The target is a YdhG-like domain-containing protein from a bacterium of the FCB group. Its site is a stretch of strands and adjoining loops, where aromatic and aliphatic side chains lie among charged ones.

Target sequence: MERQLLKDPEAFPNAEVLEAELGRLYAVLRALMQTIEAEDFGLEPEWRFYRDGKAWLCKVALKRKTVAWLSVWSSCIKLAFYFTEKSGTGIPDLDIQDAHKEQYRTREPVGKLRPLVVELRTKGQLRDAYTLLRYKISTL

The starting design is a helical minibinder of 93 residues: MTKEELIDIAIESFQDVYKDYEGEPADEKTLKELRKELEEIAEKYDDYDEIIFEFAEAMIEVYKKFAGEPKSDFFFMDLMSNFEMLYEEEAEQ

In silico complex, binder last:
């Protein structure tokens, strides 16, 4: 079973900690972070340690609204999106893998929101993540 | 009170209640008891009781999803996302 990384509340996930913990996945995370923080996206990642989850979690925000949640795991980075019924209506028409669309279509809502979780293992998988990030931003 | 402050208070307060239910199944009796305790927390907030009642409902739905399982970041992502959406709906005029 995959385990979540970044479990030490005393070790803020700066570049040194992230590189040490993620190994080969660090290149994927760095590329993602550099892209989303750049002027085109202008997103604001914020790491916080959540005591009940016992790990650092990254909220990816735009002007204090949550765009996505990022967590790091032993074999992948997970990028979680949440949509209302209304904001999620465009997902079937996005230029992303059918597997992501099928996940969203079949996933049961929690409260008023339906999650879509993208697992990132390679830089090639970032293209769909960027498409989903742009879509989520357009719904805000 | 800011959005972040209100959500943090709700998370922290609900955590104190939720810990008593960790590992319990999501049967009708357990959900009724959990709901009652969460609603009692909401009643303590004069200006924010209505929104905290809505947060309590969202907490119940997330609890059902994760009942009997260890806590995870997806539990908190679900909570935080629902609380933020509910806050923003309430703030719409």
């Amino acid at each position: 079973m995959e385990r979540q990384l970044l479990k030490d509340p005393e070790a803020f996930p700066n570049a040194e900690v992230l590189e040490a913990e993620l190994g080969r996945l660090y290149a994927v995370l760095r590329a993602l972070m550099q892209t989303i923080e750049a002027e085109d996206f202008g997103l604001e990642p914020e790491w916080r340690f959540y005591r009940d989850g016992k790990a650092w979690l990254c909220k990816v925000a735009l002007k204090r609204k949550t765009v996505a949640w990022l967590s790091v795991w032993s074999s992948c980075i997970k990028l979680a999106f949440y949509f209302t019924e209304k904001s999620g209506t465009g997902i079937p028409d996005l230029d992303i893998q059918d597997a992501h669309k099928e996940q969203y279509r079949t996933r049961e809502p929690v409260g008023k929101l339906r999650p879509l979780v993208v697992e990132l293992r390679t830089k090639g998988q970032l293209r769909d993540a960027y498409t989903l990030l742009r879509y989520k931003i357009s719904t805000l | 009170m800011t959005k972040e402050e209100l959500i943090d208070i709700a998370i922290e307060s609900f955590q104190d209640v939720y810990k008593d239910y960790e590992g319990e199944p999501a049967d009708e009796k357990t959900l009724k008891e959990l709901r009652k305790e969460l609603e009692e927390i909401a009643e303590k907030y004069d200006d924010y009781d209505e929104i905290i009642f809505e947060f309590a409902e969202a907490m119940i739905e997330v609890y059902k999803k994760f009942a009997g399982e260890p806590k995870s970041d997806f539990f908190f992502m679900d909570l935080m996302s629902n609380f933020e959406m509910l806050y923003e709906e309430e703030a719409e005029q």

All structures and binding outcomes here are computational estimates, and none has been measured. Each variant is compared with the working design, the best one so far, which changes only when a variant is said to be kept.

## Variant 1: D73V and L86E

Binder loop residue D73 hydrogen-bonds to target Q4 and touches target L57, while L86 in helix 4 rests on target K112. Computed binding goes down sharply, and no reliable pose emerges. Losing either the hydrogen bond or the nonpolar contact could be responsible.

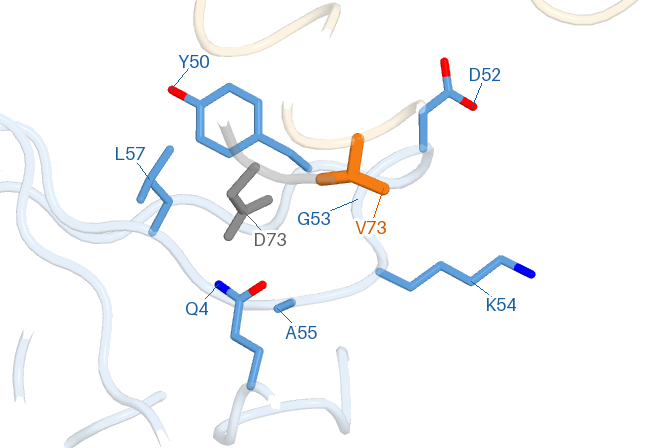
D73V laid onto the earlier pose near target Q4 and L57, with the old side chain gray, the new one orange and target residues blue. Each close-up shows one of several predicted models, with close polar atoms joined by dashes; the text counts only contacts that most of the models share.

## Variant 2: Q15R and E89K

Binder Q15 in helix 1 hydrogen-bonds to target D52, and E89 in helix 4 forms a salt bridge with target K112. The pair is predicted to be very harmful, leaving the placement uncertain. A lysine at 89 may repel its former partner.

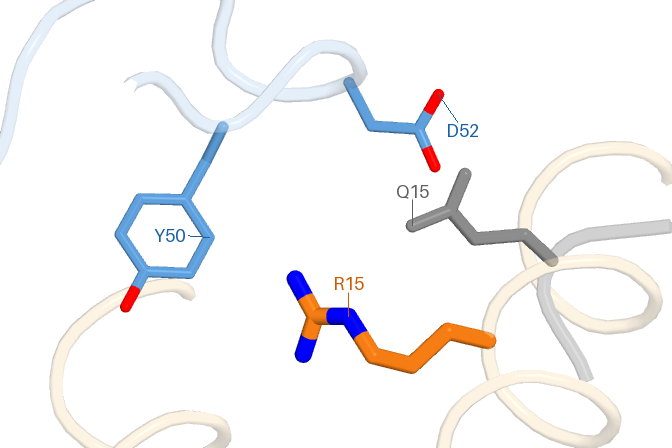
Q15R laid onto the earlier pose beside target Y50 and D52.

## Variant 3: D73H and F76S

Binder D73 contacts target Q4 and L57, and F76 in helix 4 lies against target D52 and G53. Computed binding goes down. H73 only grazes target Y82, while S76 touches target Y50 and hydrogen-bonds to D52. These polar contacts perhaps fail to make up for the lost ring and aspartate.

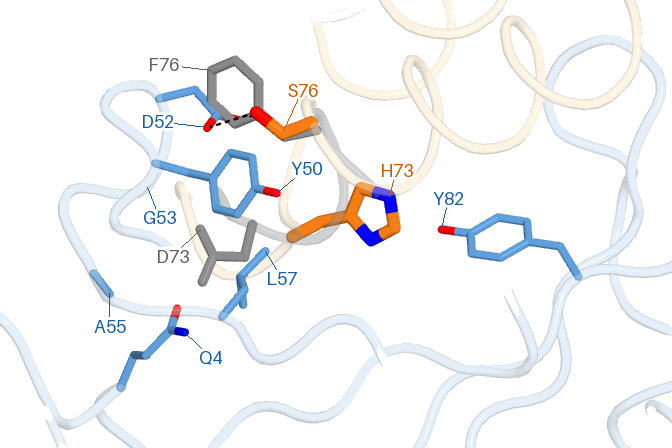
F76S and D73H near target Y50, D52 and Y82.

## Variant 4: Q15E and K71G

Both old binder residues engage target D52, Q15 by a hydrogen bond and loop residue K71 by a salt bridge. Predicted binding falls steeply, with no dependable pose. Removing a positive partner and adding a negative one plausibly leaves that aspartate poorly matched.

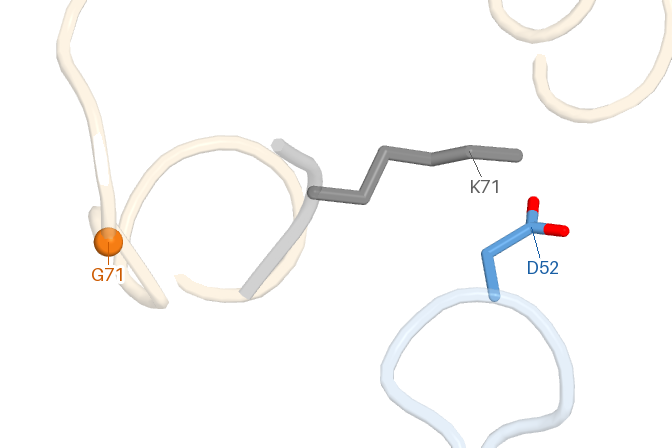
K71G laid onto the earlier pose beside target D52.

## Variant 5: K19H and D78L

Binder K19 has no lasting target contact. D78, in helix 4, hydrogen-bonds to target Y82 and touches target V110. The substitutions are predicted to be harmless, with no clear gain. H19 makes no steady contact either, and L78 keeps the packing without the hydrogen bonds. The pose shifts, bringing binder D16, V17 and D20 to the target's V110–K112 loop, so new contacts may offset lost ones.

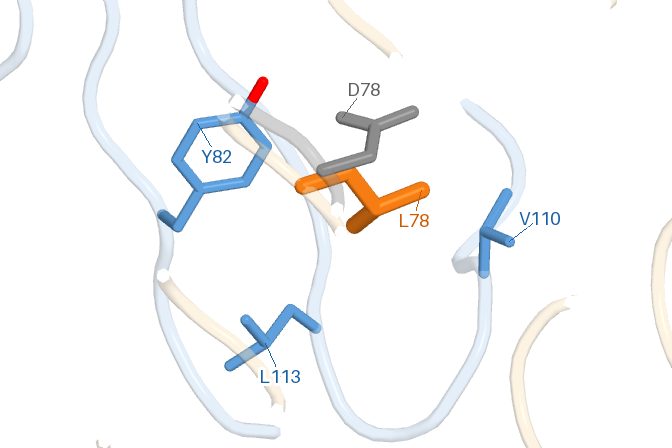
D78L among target Y82, V110 and L113.

## Variant 6: Q15K, E24K and M77I

Binder Q15 bonds to target D52, loop residue E24 has no regular partner, and M77 in helix 4 sits against target L57, W69 and Y82. Computed binding drops heavily, and the complex cannot be placed with confidence. Branched isoleucine may fit that surface less well than flexible methionine, though its effect is not isolated.

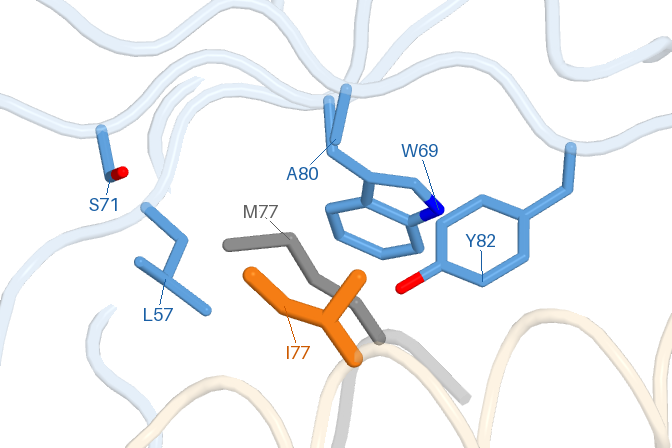
M77I near target L57, W69 and Y82.

## Variant 7: D73K, M77L and N82Q

Binder D73 bonds to target Q4, M77 covers target L57, W69 and Y82, and N82 hydrogen-bonds to the target backbone at V110 and K112. Together the changes are predicted to be strongly harmful, and no trustworthy pose results. Even conservative substitutions may upset contacts that depend on side-chain length and shape.

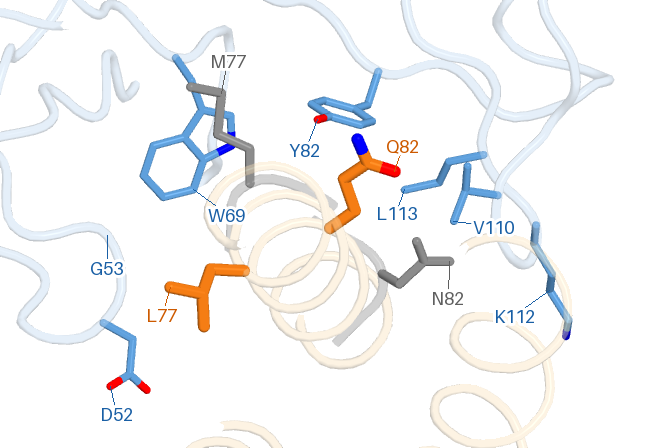
M77L and N82Q laid onto the earlier pose near target W69, Y82, V110 and K112.

## Variant 8: Q15G, K65E and F74M

Binder Q15 meets target D52, K65 in helix 3 leans on target V110, and loop residue F74 nestles against target W73, K78 and V117. Computed binding goes far down, without a settled pose. Losing the ring is one candidate cause, and glycine may also destabilize helix 1.

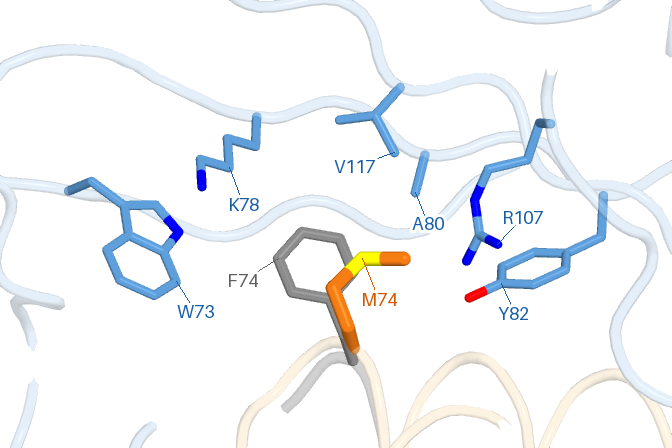
F74M near target W73, K78 and V117.

## Variant 9: E61R and K71Q

Binder E61 in helix 3 touches target G111, and K71 pairs with target D52. The predicted loss of binding is large, and the docking is unreliable. Neutral glutamine cannot preserve the salt bridge, which may be part of the cost.

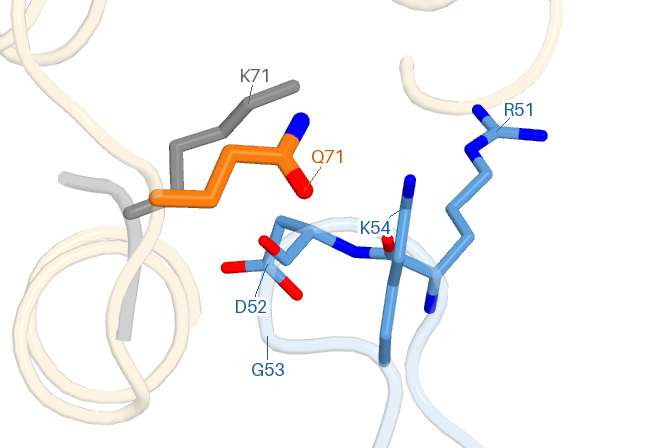
K71Q near target R51 and D52.

## Variant 10: F53W and D78A

Binder F53 in helix 3 has no steady hold on the target, while D78 hydrogen-bonds to target Y82. Computed binding goes up greatly, and the variant is kept as the working design.

W53 lies against target R48, Y50 and W69. A78 still touches target Y82 and V110 and retains a backbone hydrogen bond to Y82. The pose shifts: binder K3 and Q15 lose their hydrogen bonds, and E12 and D16 form salt bridges with target K112. The larger indole ring probably helps by reaching the target's aromatic patch, although alanine may contribute by making room.

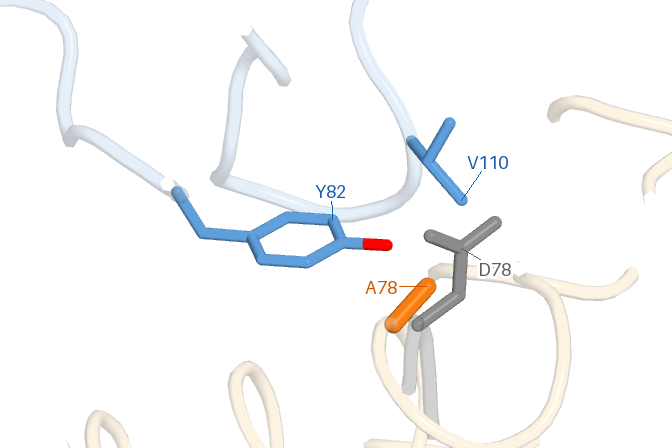
D78A beside target Y82 and V110.

## Variant 11: F74K and F76L

Binder F74 now rests on target K78, A80 and V117, and F76 on target Y50 and L57. Replacing both is predicted to be very harmful. K74 keeps V117 but approaches the like charge of target R107, and L76 keeps only Y50. Repulsion and reduced packing are the likely costs.

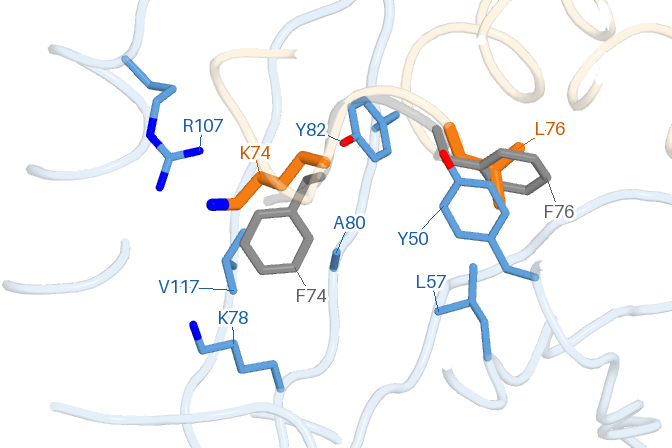
F74K and F76L near target Y50, L57, R107 and V117.

## Variant 12: D20K and W53F

Binder D20 in helix 1 touches target V110 and hydrogen-bonds to the backbone of target G111, while W53 covers target R48, Y50 and W69. Computed binding plunges. Neither new residue holds a contact, the salt bridges from binder E12 and D16 disappear, and some starting contacts return as the pose shifts. This supports an anchoring role for tryptophan, though K20 may share the blame.

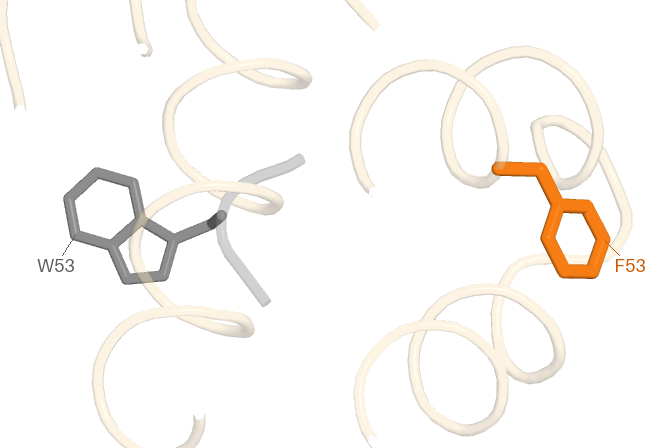
W53F, with the old binder laid onto the new pose and no target residue close enough to draw.

## Variant 13: E54P and M77I

Binder E54 in helix 3 forms a salt bridge with target R51, and M77 contacts target L57, W69 and Y82. Computed binding goes down. I77 keeps those neighbors, but P54 loses the bridge, and the one between binder E50 and target R48 also goes. Proline may distort the helix as well as removing a charge.

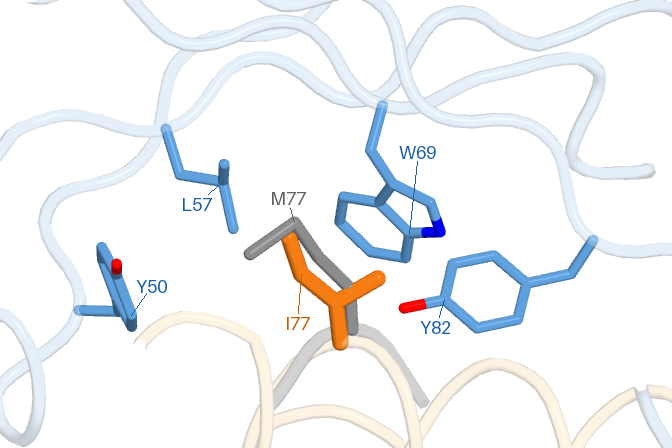
M77I against target L57, W69 and Y82.

## Variant 14: D49L and E54Y

These helix 3 acids form salt bridges, binder D49 with target R64 and E54 with target R51. The substitutions are predicted to do considerable harm. L49 merely brushes target R48, and Y54 finds no stable partner. This arginine-rich edge seems to prefer negative charge to hydrophobic bulk.

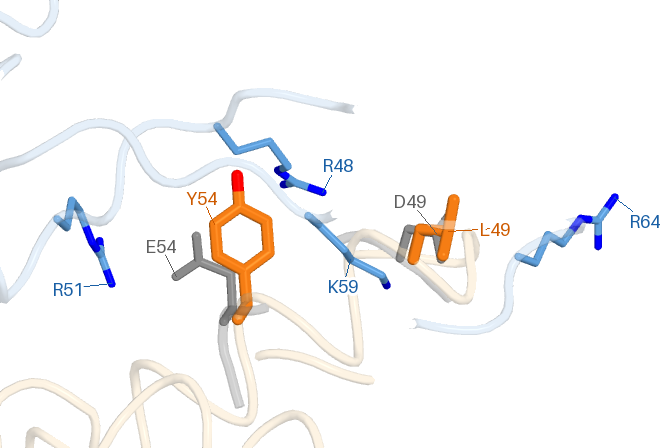
D49L and E54Y near target R48, R51 and R64.

## Variant 15: D20N and F75L

Binder D20 contacts target V110 and the G111 backbone, while F75 in helix 4 has no steady target contact. The pair is predicted to be helpful and is kept in the working design. N20 preserves the aspartate's contacts, L75 adds none, and binder A78 loses its backbone bond to target Y82. The contacts do not explain the gain.

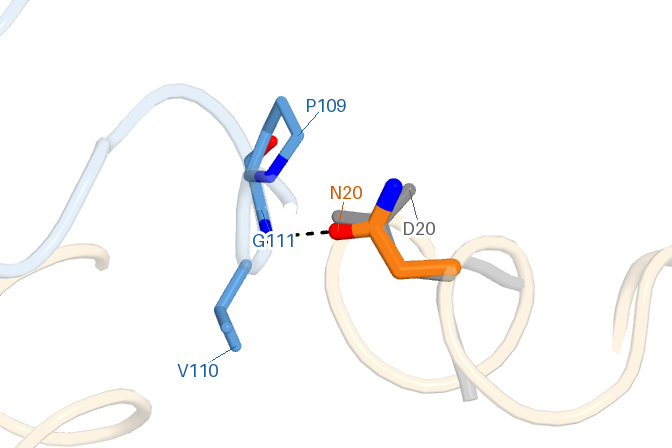
D20N beside target P109, V110 and G111.

## Variant 16: E57Y, F74M and M77F

Binder E57 in helix 3 touches target Y50 and R51 and hydrogen-bonds to the target backbone at R51 and D52. Binder F74 covers target K78, A80 and V117, and M77 covers target L57, W69 and Y82. Computed binding goes down substantially.

Y57 bonds to the backbone of target F49 instead, M74 gives up K78 and A80, and F77 keeps the methionine's neighbors. Binder W53 also leaves target Y50, suggesting that the new rings disturb the fit nearby.

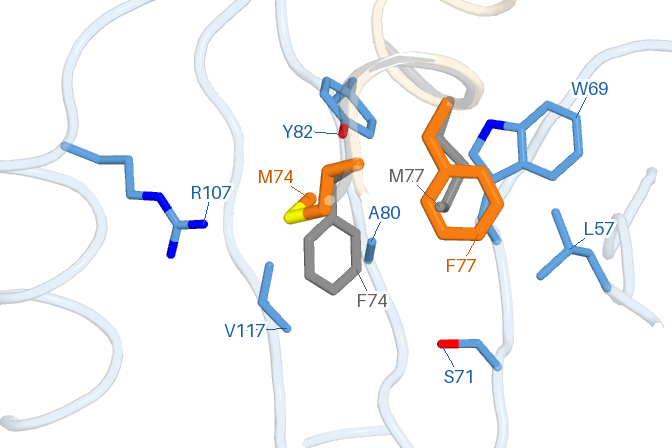
M77F and F74M near target L57, W69, Y82 and V117.

## Variant 17: E54R, E57R and L86M

Binder E54 and E57 both engage target R51, and L86 rests on target K112. The predicted effect is severely harmful. M86 retains its contact, but R54 loses the salt bridge and R57 sits close to the positive R51. The charge reversals are the likeliest cause.

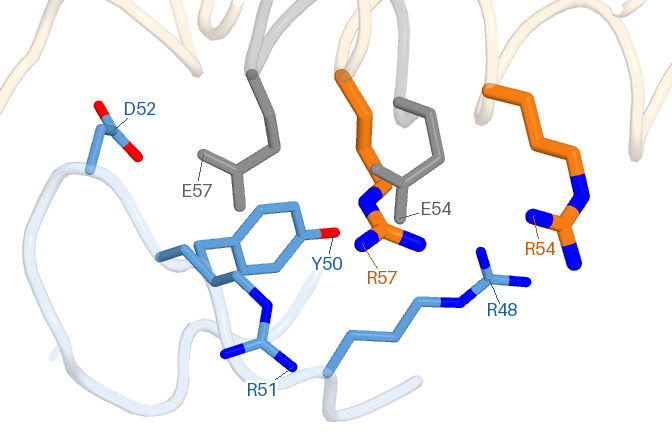
E57R and E54R near target R48, Y50 and R51.

## Variant 18: N20S, D27S and I60V

Binder N20 contacts target V110 and the G111 backbone, loop residue D27 has no lasting partner, and I60 in helix 3 touches target D52. Computed binding goes up, and the variant is kept. S20 and V60 retain those contacts, and S27 makes none. Binder E84 gains packing on target T66, while F74 loses a backbone bond to target Y82. These small differences do not clearly account for the improvement.

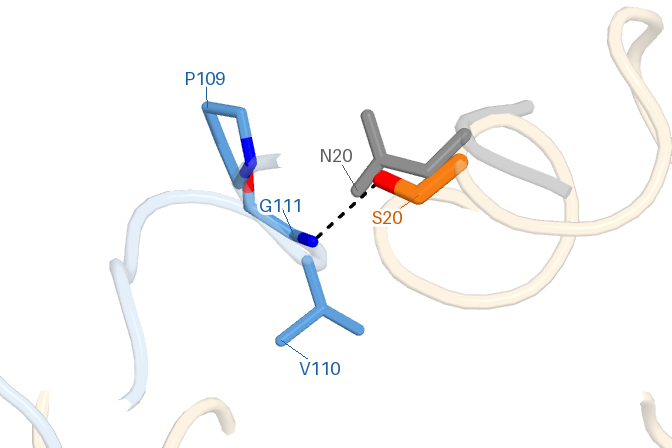
N20S beside target P109, V110 and G111.

## The resulting design

Variant 18 is the best overall, with a confidently modelled interface and computed binding far above that of the start. It carries D20S, D27S, F53W, I60V, F75L and D78A.

Final sequence: MTKEELIDIAIESFQDVYKSYEGEPASEKTLKELRKELEEIAEKYDDYDEIIWEFAEAMVEVYKKFAGEPKSDFLFMALMSNFEMLYEEEAEQ

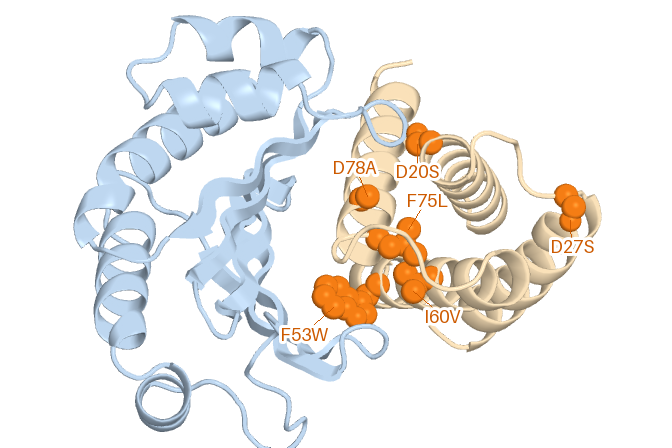
The final complex, with the target pale blue, the binder pale orange and side chains that differ from the start as orange spheres.

## What this target wants

Because substitutions come in groups, single-position preferences remain inferences. The predictions favor a nonpolar center: binder W53 against target R48, Y50 and W69, phenylalanines at binder 74 and 76, and methionine at 77 over target L57, W69 and Y82. Binder position 78 can do without an acid, and alanine suits it alongside W53.

Around that center, the predictions favor complementary charge. Binder E50, E54 and E61 pair with target R48 and R51, with E57 alongside. Binder K64 meets target D52, and E12 and D16 meet target K112. A small polar residue at binder 20 reaches the target G111 backbone, while binder S81, N82 and E84 hydrogen-bond to target W69, K112 and T66, respectively.

The predictions argue against positive side chains near target R51 or R107, stripping the acids from helix 3 or inserting proline there, and trading the interface's aromatic rings for smaller or flexible side chains.